# Side-chain replacements in a minibinder against a bacterial response regulator

The target was a bacterial response regulator, or possibly one domain of it.

Target sequence: MAESPHVLIVDDSARMVALLKRWLERADFRVTGVTTIQEAFAFLDNHVTDWVITDVMLPTGDGMDILERARVQQPGAKVVVMTAFGSQATRQRALSLGAYAFLSKPFSSQALLAILTRSADAADSS

Starting binder sequence: MSERERRERREAEERFLRKARELMEEFLRLKEEGASEEELENVLEEFEMYYLIAQENYPGVGEVFRAMYAKLLEKLR

Predicted complex (target, then binder):
């Protein structure tokens, strides 16, 4: 039986984390949610994940640092960056740092899952 | 806060309110058409995303969303 892919969610809102966790667990993903940049760094340093979904604007730091840390610590993980403040500069920076995708909040569960399942399908085709 | 920042905030608030109405109308339409509980729950979950963002970033708009969300939850029961 193949293991379900794992997703690390980083958002300072515990309610947002809970919502995204419900969406992804219903779609058979394993999910870890954290609300601070320090927790995200600790996770990336000590655990393997297939996906990172991180908010850019965190009270405890810059979500772009999470993107950069993930690219170094787990180069096989795909990072999705999200933000409620749809800045073109923020999008351009995330993509230039190697983000797999950028999502402007709010987004639908279908939009998020399309990103995550498209990559899983591509990996299976090898 | 600059004039540009105030304008962008108000524009974002207007987009959130417009989307809330669209989702409410979509929910009511789907319910009238006899859509499944799962289809109705999917619309509510998208509404919940907007509500959480509005509540955290646009407090006045967030209260409108909270009232609408509570109303939609009652209709799901």
């Amino acid at each position: 039986m193949a293991e379900s892919p794992h997703v690390l969610i980083v958002d300072d809102s515990a309610r947002m984390v809970a919502l995204l966790k419900r969406w992804l667990e219903r779609a058979d993903f394993r999910v870890t949610g954290v609300t601070t940049i320090q927790e995200a760094f600790a996770f990336l340093d000590n655990h393997v994940t297939d996906w990172v979904i991180t908010d850019v604007m965190l009270p405890t730091g810059d979500g772009m640092d999470i993107l950069e840390r993930a690219r170094v610590q787990q180069p096989g993980a795909k990072v999705v960056v999200m933000t409620a403040f749809g800045s073109q500069a923020t999008r351009q920076r995330a993509l230039s740092l190697g983000a797999y995708a950028f999502l402007s909040k709010p987004f639908s569960s279908q939009a998020l899952l399309a990103i995550l399942t498209r990559s899983a399908d591509a990996a299976d085709s090898s | 806060m600059s004039e540009r920042e105030r304008r962008e905030r108000r524009e974002a608030e207007e987009r959130f309110l417009r989307k809330a109405r669209e989702l409410m109308e979509e929910f009511l339409r789907l319910k009238e058409e006899g859509a499944s509980e799962e289809e109705l729950e999917n619309v509510l979950e998208e509404f919940e995303m907007y509500y959480l963002i509005a509540q955290e970033n646009y407090p006045g708009v967030g209260e409108v969303f909270r009232a609408m969300y509570a109303k939609l939850l009652e209709k799901l029961r």

Nothing was measured in the laboratory; all structures and effects on binding were a model's predictions.

## 1. Glutamate 3 to arginine

Against the target, replacing glutamate 3 with arginine made for an essentially unchanged binder in the prediction. Neither side chain made steady contact with the target from this position in the first helix, which probably explained why the charge reversal mattered so little. The binder's Glu48 lost its contact with target Leu19, at no evident cost. The starting design remained the incumbent, the best design so far and the basis for the next replacement.

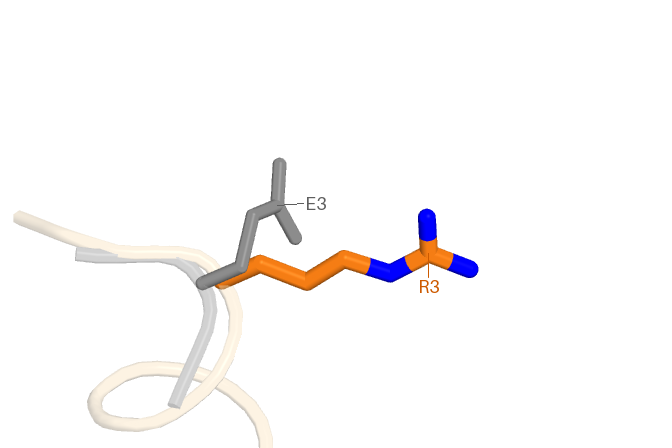
Glutamate 3 to arginine, with the old binder laid onto the new pose, the old side chain gray and the new one orange; target residues, otherwise blue, are too distant to appear. The close-ups each come from a single predicted structure, whose polar contacts are dashed; some don't hold up in repeat predictions, and the text doesn't count them.

## 2. Tyrosine 50 to histidine

Binding was examined for the tyrosine 50 to histidine variant, and the computed result was near parity with the incumbent. Tyr50, in the binder's second helix, rested against target Pro106, and histidine did the same. Aromatic rings often stack against proline, and the smaller ring apparently sufficed. The replacement was not kept.

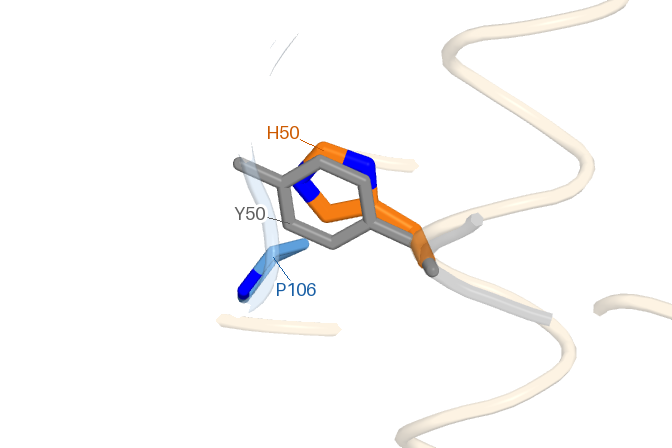
Tyrosine 50 to histidine, with target Pro106.

## 3. Isoleucine 53 to threonine

By the model's reckoning, the isoleucine 53 to threonine variant was a stronger binder than the incumbent. From the second helix, Ile53 had touched target Met16 and Lys105; threonine kept Lys105 and exchanged Met16 for Pro106. The binder's Glu45 also gained a salt bridge to target Arg22. A smaller, more polar side chain may have let the helix settle more closely against the target loop. This variant became the incumbent.

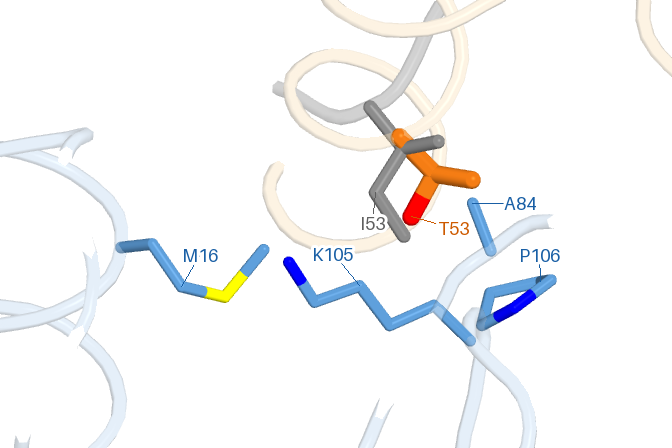
Isoleucine 53 to threonine, with target Met16, Ala84, Lys105 and Pro106.

## 4. Asparagine 57 to serine

Changing asparagine 57 to serine made for a better predicted binder against the target. Both residues lay against target Phe85 from the end of the second helix, so the contacts did not explain the gain. The shorter serine may simply have fitted more easily beside the ring. Ser57 was carried forward.

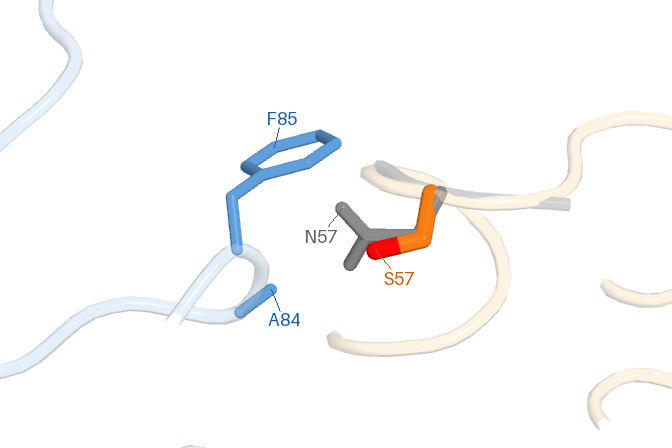
Asparagine 57 to serine, with target Ala84 and Phe85.

## 5. Phenylalanine 16 to leucine and asparagine 42 to leucine

This round examined phenylalanine 16 to leucine together with asparagine 42 to leucine, and the result was a predicted gain in binding over the incumbent. In the first helix, Leu16 preserved the phenylalanine's contact with target Pro106. In the second, Leu42 settled against target Arg26, which asparagine had only grazed; leucine can pair well with the hydrocarbon stem of arginine.

The binder's Glu46 also gained contact with target Trp23 and hydrogen bonds to the backbone and side chain of target Ser109. Neither replacement could be credited alone, and both entered the incumbent.

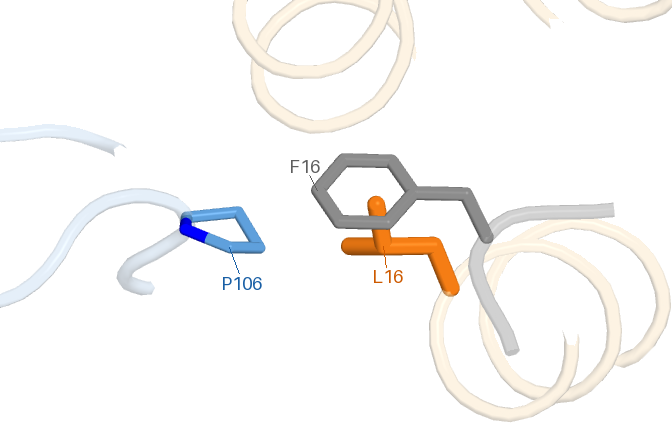
Phenylalanine 16 to leucine, with target Pro106.

## 6. Arginine 4 to proline

As the model saw it, the arginine 4 to proline variant was about as good a binder as the incumbent. Neither residue held a lasting contact with the target. Proline disrupts the middle of a helix but is often tolerated in its first turn, which may have applied here. The incumbent kept Arg4.

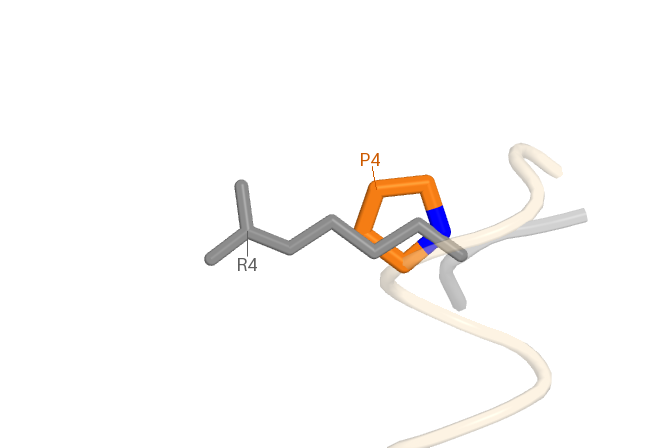
Arginine 4 to proline, with no target residue near enough to draw.

## 7. Tyrosine 51 to histidine

Against the target, tyrosine 51 to histidine made for a worse binder in the model. Tyr51, in the second helix, lay along target Arg15 and formed a hydrogen bond with it, whereas histidine found no steady partner, perhaps for lack of reach. The binder's Glu46 also lost its hold on target Trp23 and Ser109. The replacement was discarded.

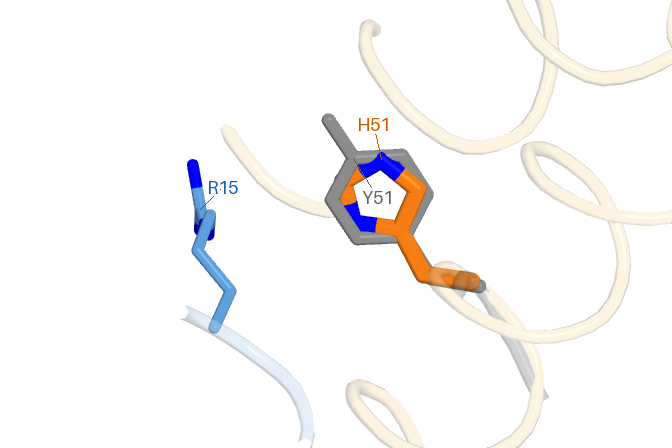
Tyrosine 51 to histidine, with target Arg15.

## 8. Glutamate 46 to leucine and tyrosine 50 to lysine

Binding was computed for a variant combining glutamate 46 to leucine with tyrosine 50 to lysine, and the result was a large loss relative to the incumbent. The model could not place this binder with confidence, so its new contacts were unknown. Leucine could not have reproduced the glutamate's side-chain hydrogen bonds to target Ser109, and lysine offered no ring to target Pro106. Either change in the second helix, or both, might have been responsible, and neither was kept.

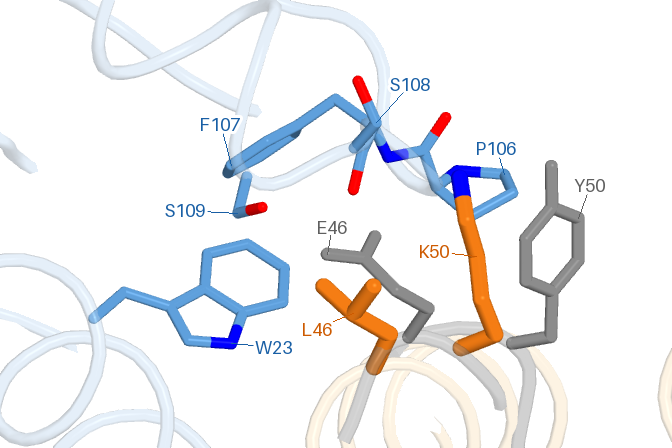
Glutamate 46 to leucine and tyrosine 50 to lysine, laid onto the earlier design's pose, with target Trp23, Pro106, Phe107, Ser108 and Ser109.

## 9. Tyrosine 69 to aspartate

By the model's reckoning, the tyrosine 69 to aspartate variant was a far weaker binder than the incumbent. Tyr69, in the third helix, only brushed target Arg15, and aspartate made no steady contact. That difference seemed too small to explain the loss, but the binder's Glu46 also parted from target Trp23 and Ser109. Exchanging a large ring for a short, charged group may have disturbed the packing that supported the binding helix. Tyr69 stayed.

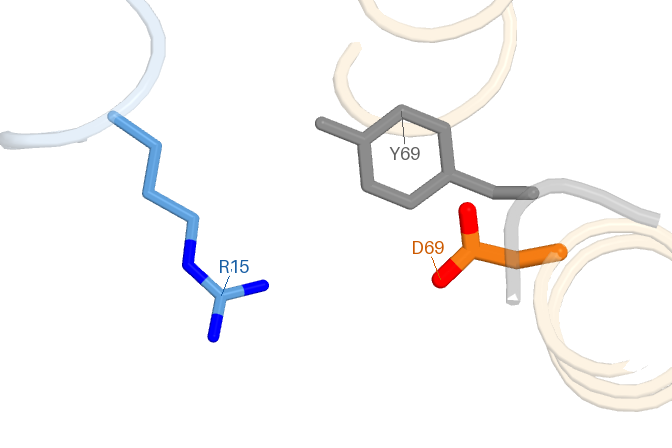
Tyrosine 69 to aspartate, with target Arg15.

## 10. Tyrosine 58 to phenylalanine

Changing tyrosine 58 to phenylalanine made for a worse predicted binder. From a binder loop, Tyr58 lightly touched target Ala84 and Phe85. Phenylalanine did not sustain that touch, and the binder's Glu46 again lost target Trp23 and Ser109. Since only the hydroxyl had been removed, that group appeared to matter, although no hydrogen bond from it to the target was seen. The incumbent stood.

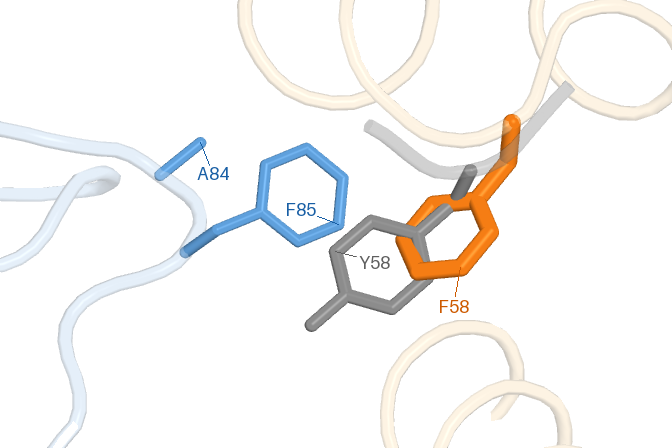
Tyrosine 58 to phenylalanine, with target Ala84 and Phe85.

## 11. Tyrosine 50 to tryptophan and leucine 52 to serine

Tyrosine 50 to tryptophan and leucine 52 to serine were examined together, and the result was a large loss in predicted binding relative to the incumbent. Tryptophan still met target Pro106. Further along the second helix, Leu52 had nestled against target Arg15 and Met16, but serine scarcely reached Arg15. The binder's Glu46 lost its hydrogen bonds to target Ser109, and its Glu48 left target Leu19. The missing leucine bulk was a plausible cause, though the pairing left this unproven. Both replacements were dropped.

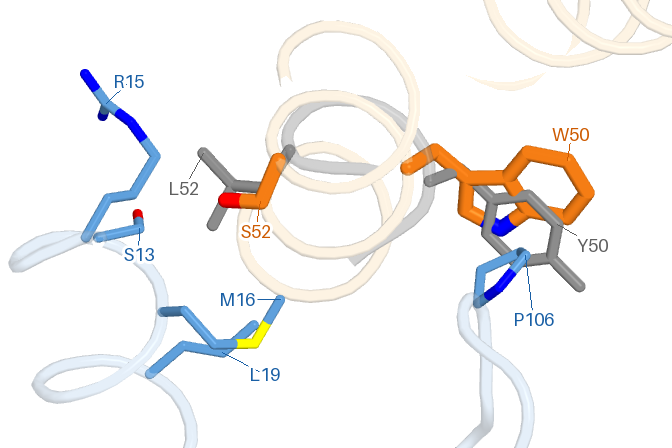
Tyrosine 50 to tryptophan and leucine 52 to serine, with target Ser13, Arg15, Met16, Leu19 and Pro106.

## 12. Glutamate 45 to alanine

The model rated the glutamate 45 to alanine variant a far weaker binder than the incumbent. From the second helix, Glu45 formed salt bridges with target Arg22 and Arg26, accepted a hydrogen bond from Trp23, and lay against Leu19 and Trp23. Alanine retained only glancing contact with that last pair. The target patch seemed to call for both the length and the negative charge of glutamate, and Glu45 was retained.

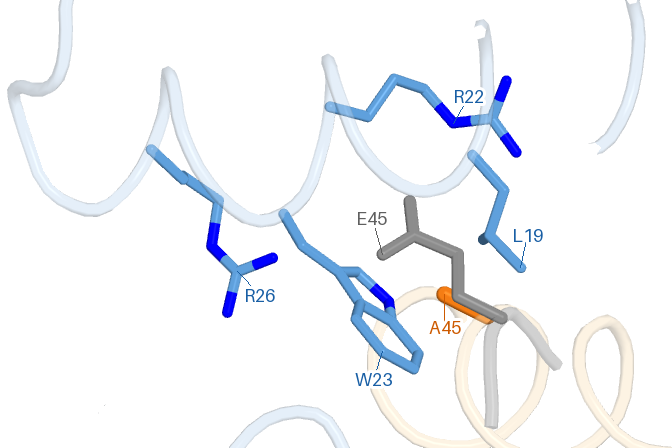
Glutamate 45 to alanine, with target Leu19, Arg22, Trp23 and Arg26.

## 13. Tyrosine 58 to asparagine

Against the target, tyrosine 58 to asparagine was predicted to make a worse binder. The loop residue's faint contact with target Ala84 and Phe85 disappeared, as did the contacts of binder Glu46 with target Trp23 and Ser109. Taken with the phenylalanine result, this suggested that neither a ring nor a polar group was enough alone. The incumbent was unchanged.

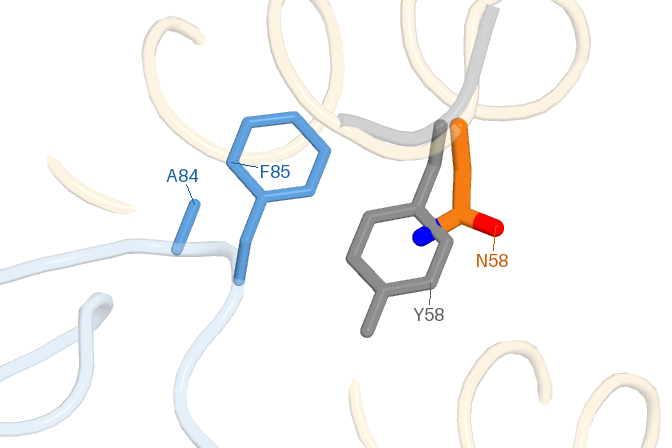
Tyrosine 58 to asparagine, with target Ala84 and Phe85.

## 14. Glutamate 41 to serine

Binding was modelled for the glutamate 41 to serine variant, and the result was approximate parity with the incumbent. Although just one helical turn from the binder's Glu45, neither residue engaged the target steadily. A negative charge near the target's arginines apparently added little without direct pairing. Serine was not adopted.

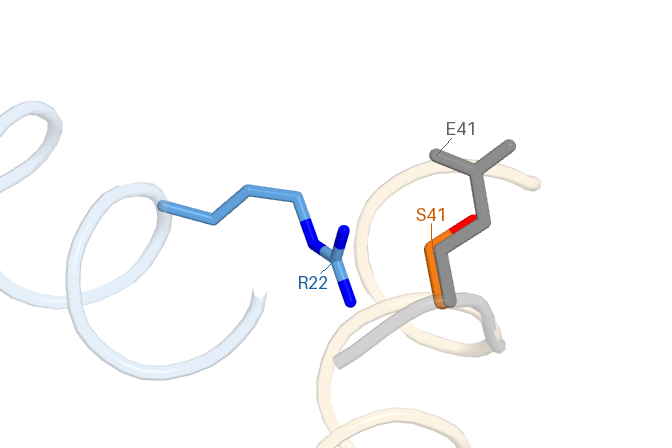
Glutamate 41 to serine, with target Arg22.

## 15. Tyrosine 51 to glutamine

By the model's estimate, the tyrosine 51 to glutamine variant was a weaker binder than the incumbent. Glutamine merely skimmed target Arg15, without tyrosine's hydrogen bond or close packing, and the binder's Glu46 lost target Trp23 and Ser109. Histidine and glutamine can both form hydrogen bonds, so tyrosine's advantage probably lay in presenting a hydroxyl at the far end of a broad ring. Tyr51 remained.

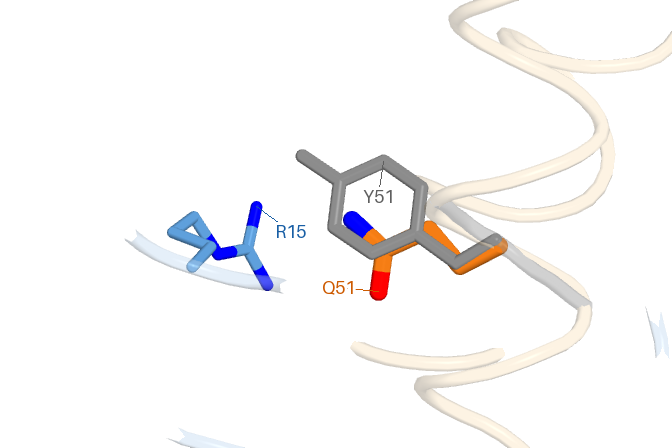
Tyrosine 51 to glutamine, with target Arg15.

## 16. Tyrosine 58 to threonine

Changing tyrosine 58 to threonine made for a worse binder in the prediction. Threonine gave up the light contact with target Ala84 and Phe85. The binder's Glu56 came to rest on Phe85, but its Glu46 lost target Trp23 and Ser109. Every substitute at position 58 had shared that distant loss, hinting that tyrosine helped to seat the whole binder. The replacement was set aside.

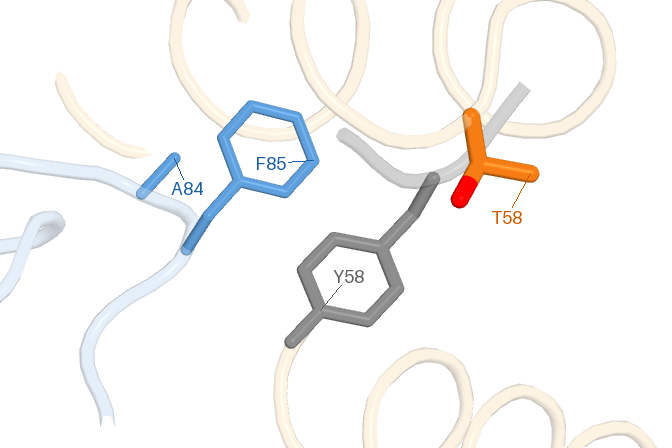
Tyrosine 58 to threonine, with target Ala84 and Phe85.

## 17. Leucine 52 to arginine

Binding was examined for the leucine 52 to arginine variant, and the computed result was a large loss relative to the incumbent. Arginine still touched target Arg15, but brought a like charge close to it and lost leucine's contact with target Met16. The binder's Glu46 also separated from target Trp23 and Ser109. Lost hydrophobic packing, as in the serine variant, was probably compounded here by repulsion. Leu52 was kept.

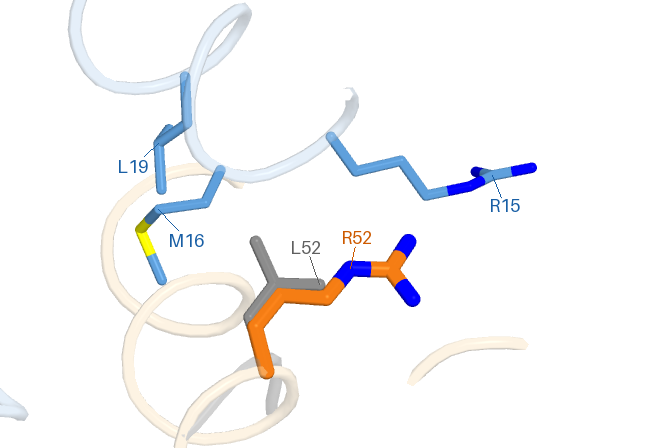
Leucine 52 to arginine, with target Arg15, Met16 and Leu19.

## 18. Lysine 19 to glutamate

By the model's reckoning, the lysine 19 to glutamate variant was a stronger binder than the incumbent. Neither residue made steady contact with the target from the first helix. Changes elsewhere did not explain the gain: the binder's Glu56 approached the like charge of target Asp11, and its Glu46 lost contact with target Trp23. A longer-range electrostatic effect or an adjustment within the binder was possible. Glu19 joined the incumbent.

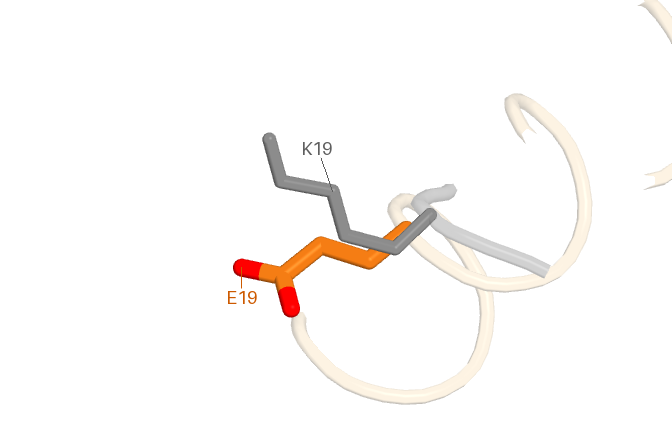
Lysine 19 to glutamate, with no target residue near enough to draw.

## The resulting design and the target's preferences

The best design combined isoleucine 53 to threonine, asparagine 57 to serine, phenylalanine 16 to leucine, asparagine 42 to leucine and lysine 19 to glutamate. It was predicted to bind far better than the starting design, and its interface was modelled with confidence.

Final binder sequence: MSERERRERREAEERLLREARELMEEFLRLKEEGASEEELELVLEEFEMYYLTAQESYPGVGEVFRAMYAKLLEKLR

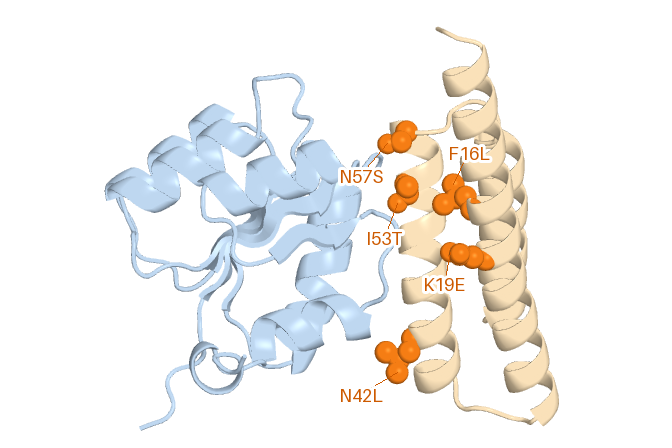
The final complex, with the target pale blue, the binder pale orange and the side chains that differ from the start as orange spheres.

The predictions favored an interface carried by the binder's second helix. At its hydrophobic center, Met49 touched target Met16, Leu19, Trp23, Pro106 and Phe107, while the binder's Leu52 covered target Arg15 and Met16. Around these, the target's arginines were met by acidic, aromatic or nonpolar binder residues: Glu45 paired with Arg22 and Arg26, Glu48 paired with Arg22, Tyr51 formed a hydrogen bond to Arg15, and Leu42 lay along Arg26. The binder's Glu56 bonded to target Ser13 and Lys105 despite the nearby Asp11. Met49, Glu48 and Glu56 were never varied, so their importance was inferred from contacts alone.

Facing the target's loops, the model favored small polar residues at binder positions 53 and 57, accepted tyrosine or histidine at 50, and preferred tyrosine at 58, which finally rested against target Phe85. Hydrogen bonds from binder Glu46 to target Ser109 vanished in most variants predicted to be weaker, making them a likely sign of good seating. The leucines at 16 and 42 were supported only as a pair, and glutamate at 19 was favored without direct contact.

The predictions argued against trimming the binder's Glu45 to alanine, placing a positive charge at 52, or exchanging the tyrosines at 51, 58 and 69 for the residues tried, even where the tyrosine hardly reached the target.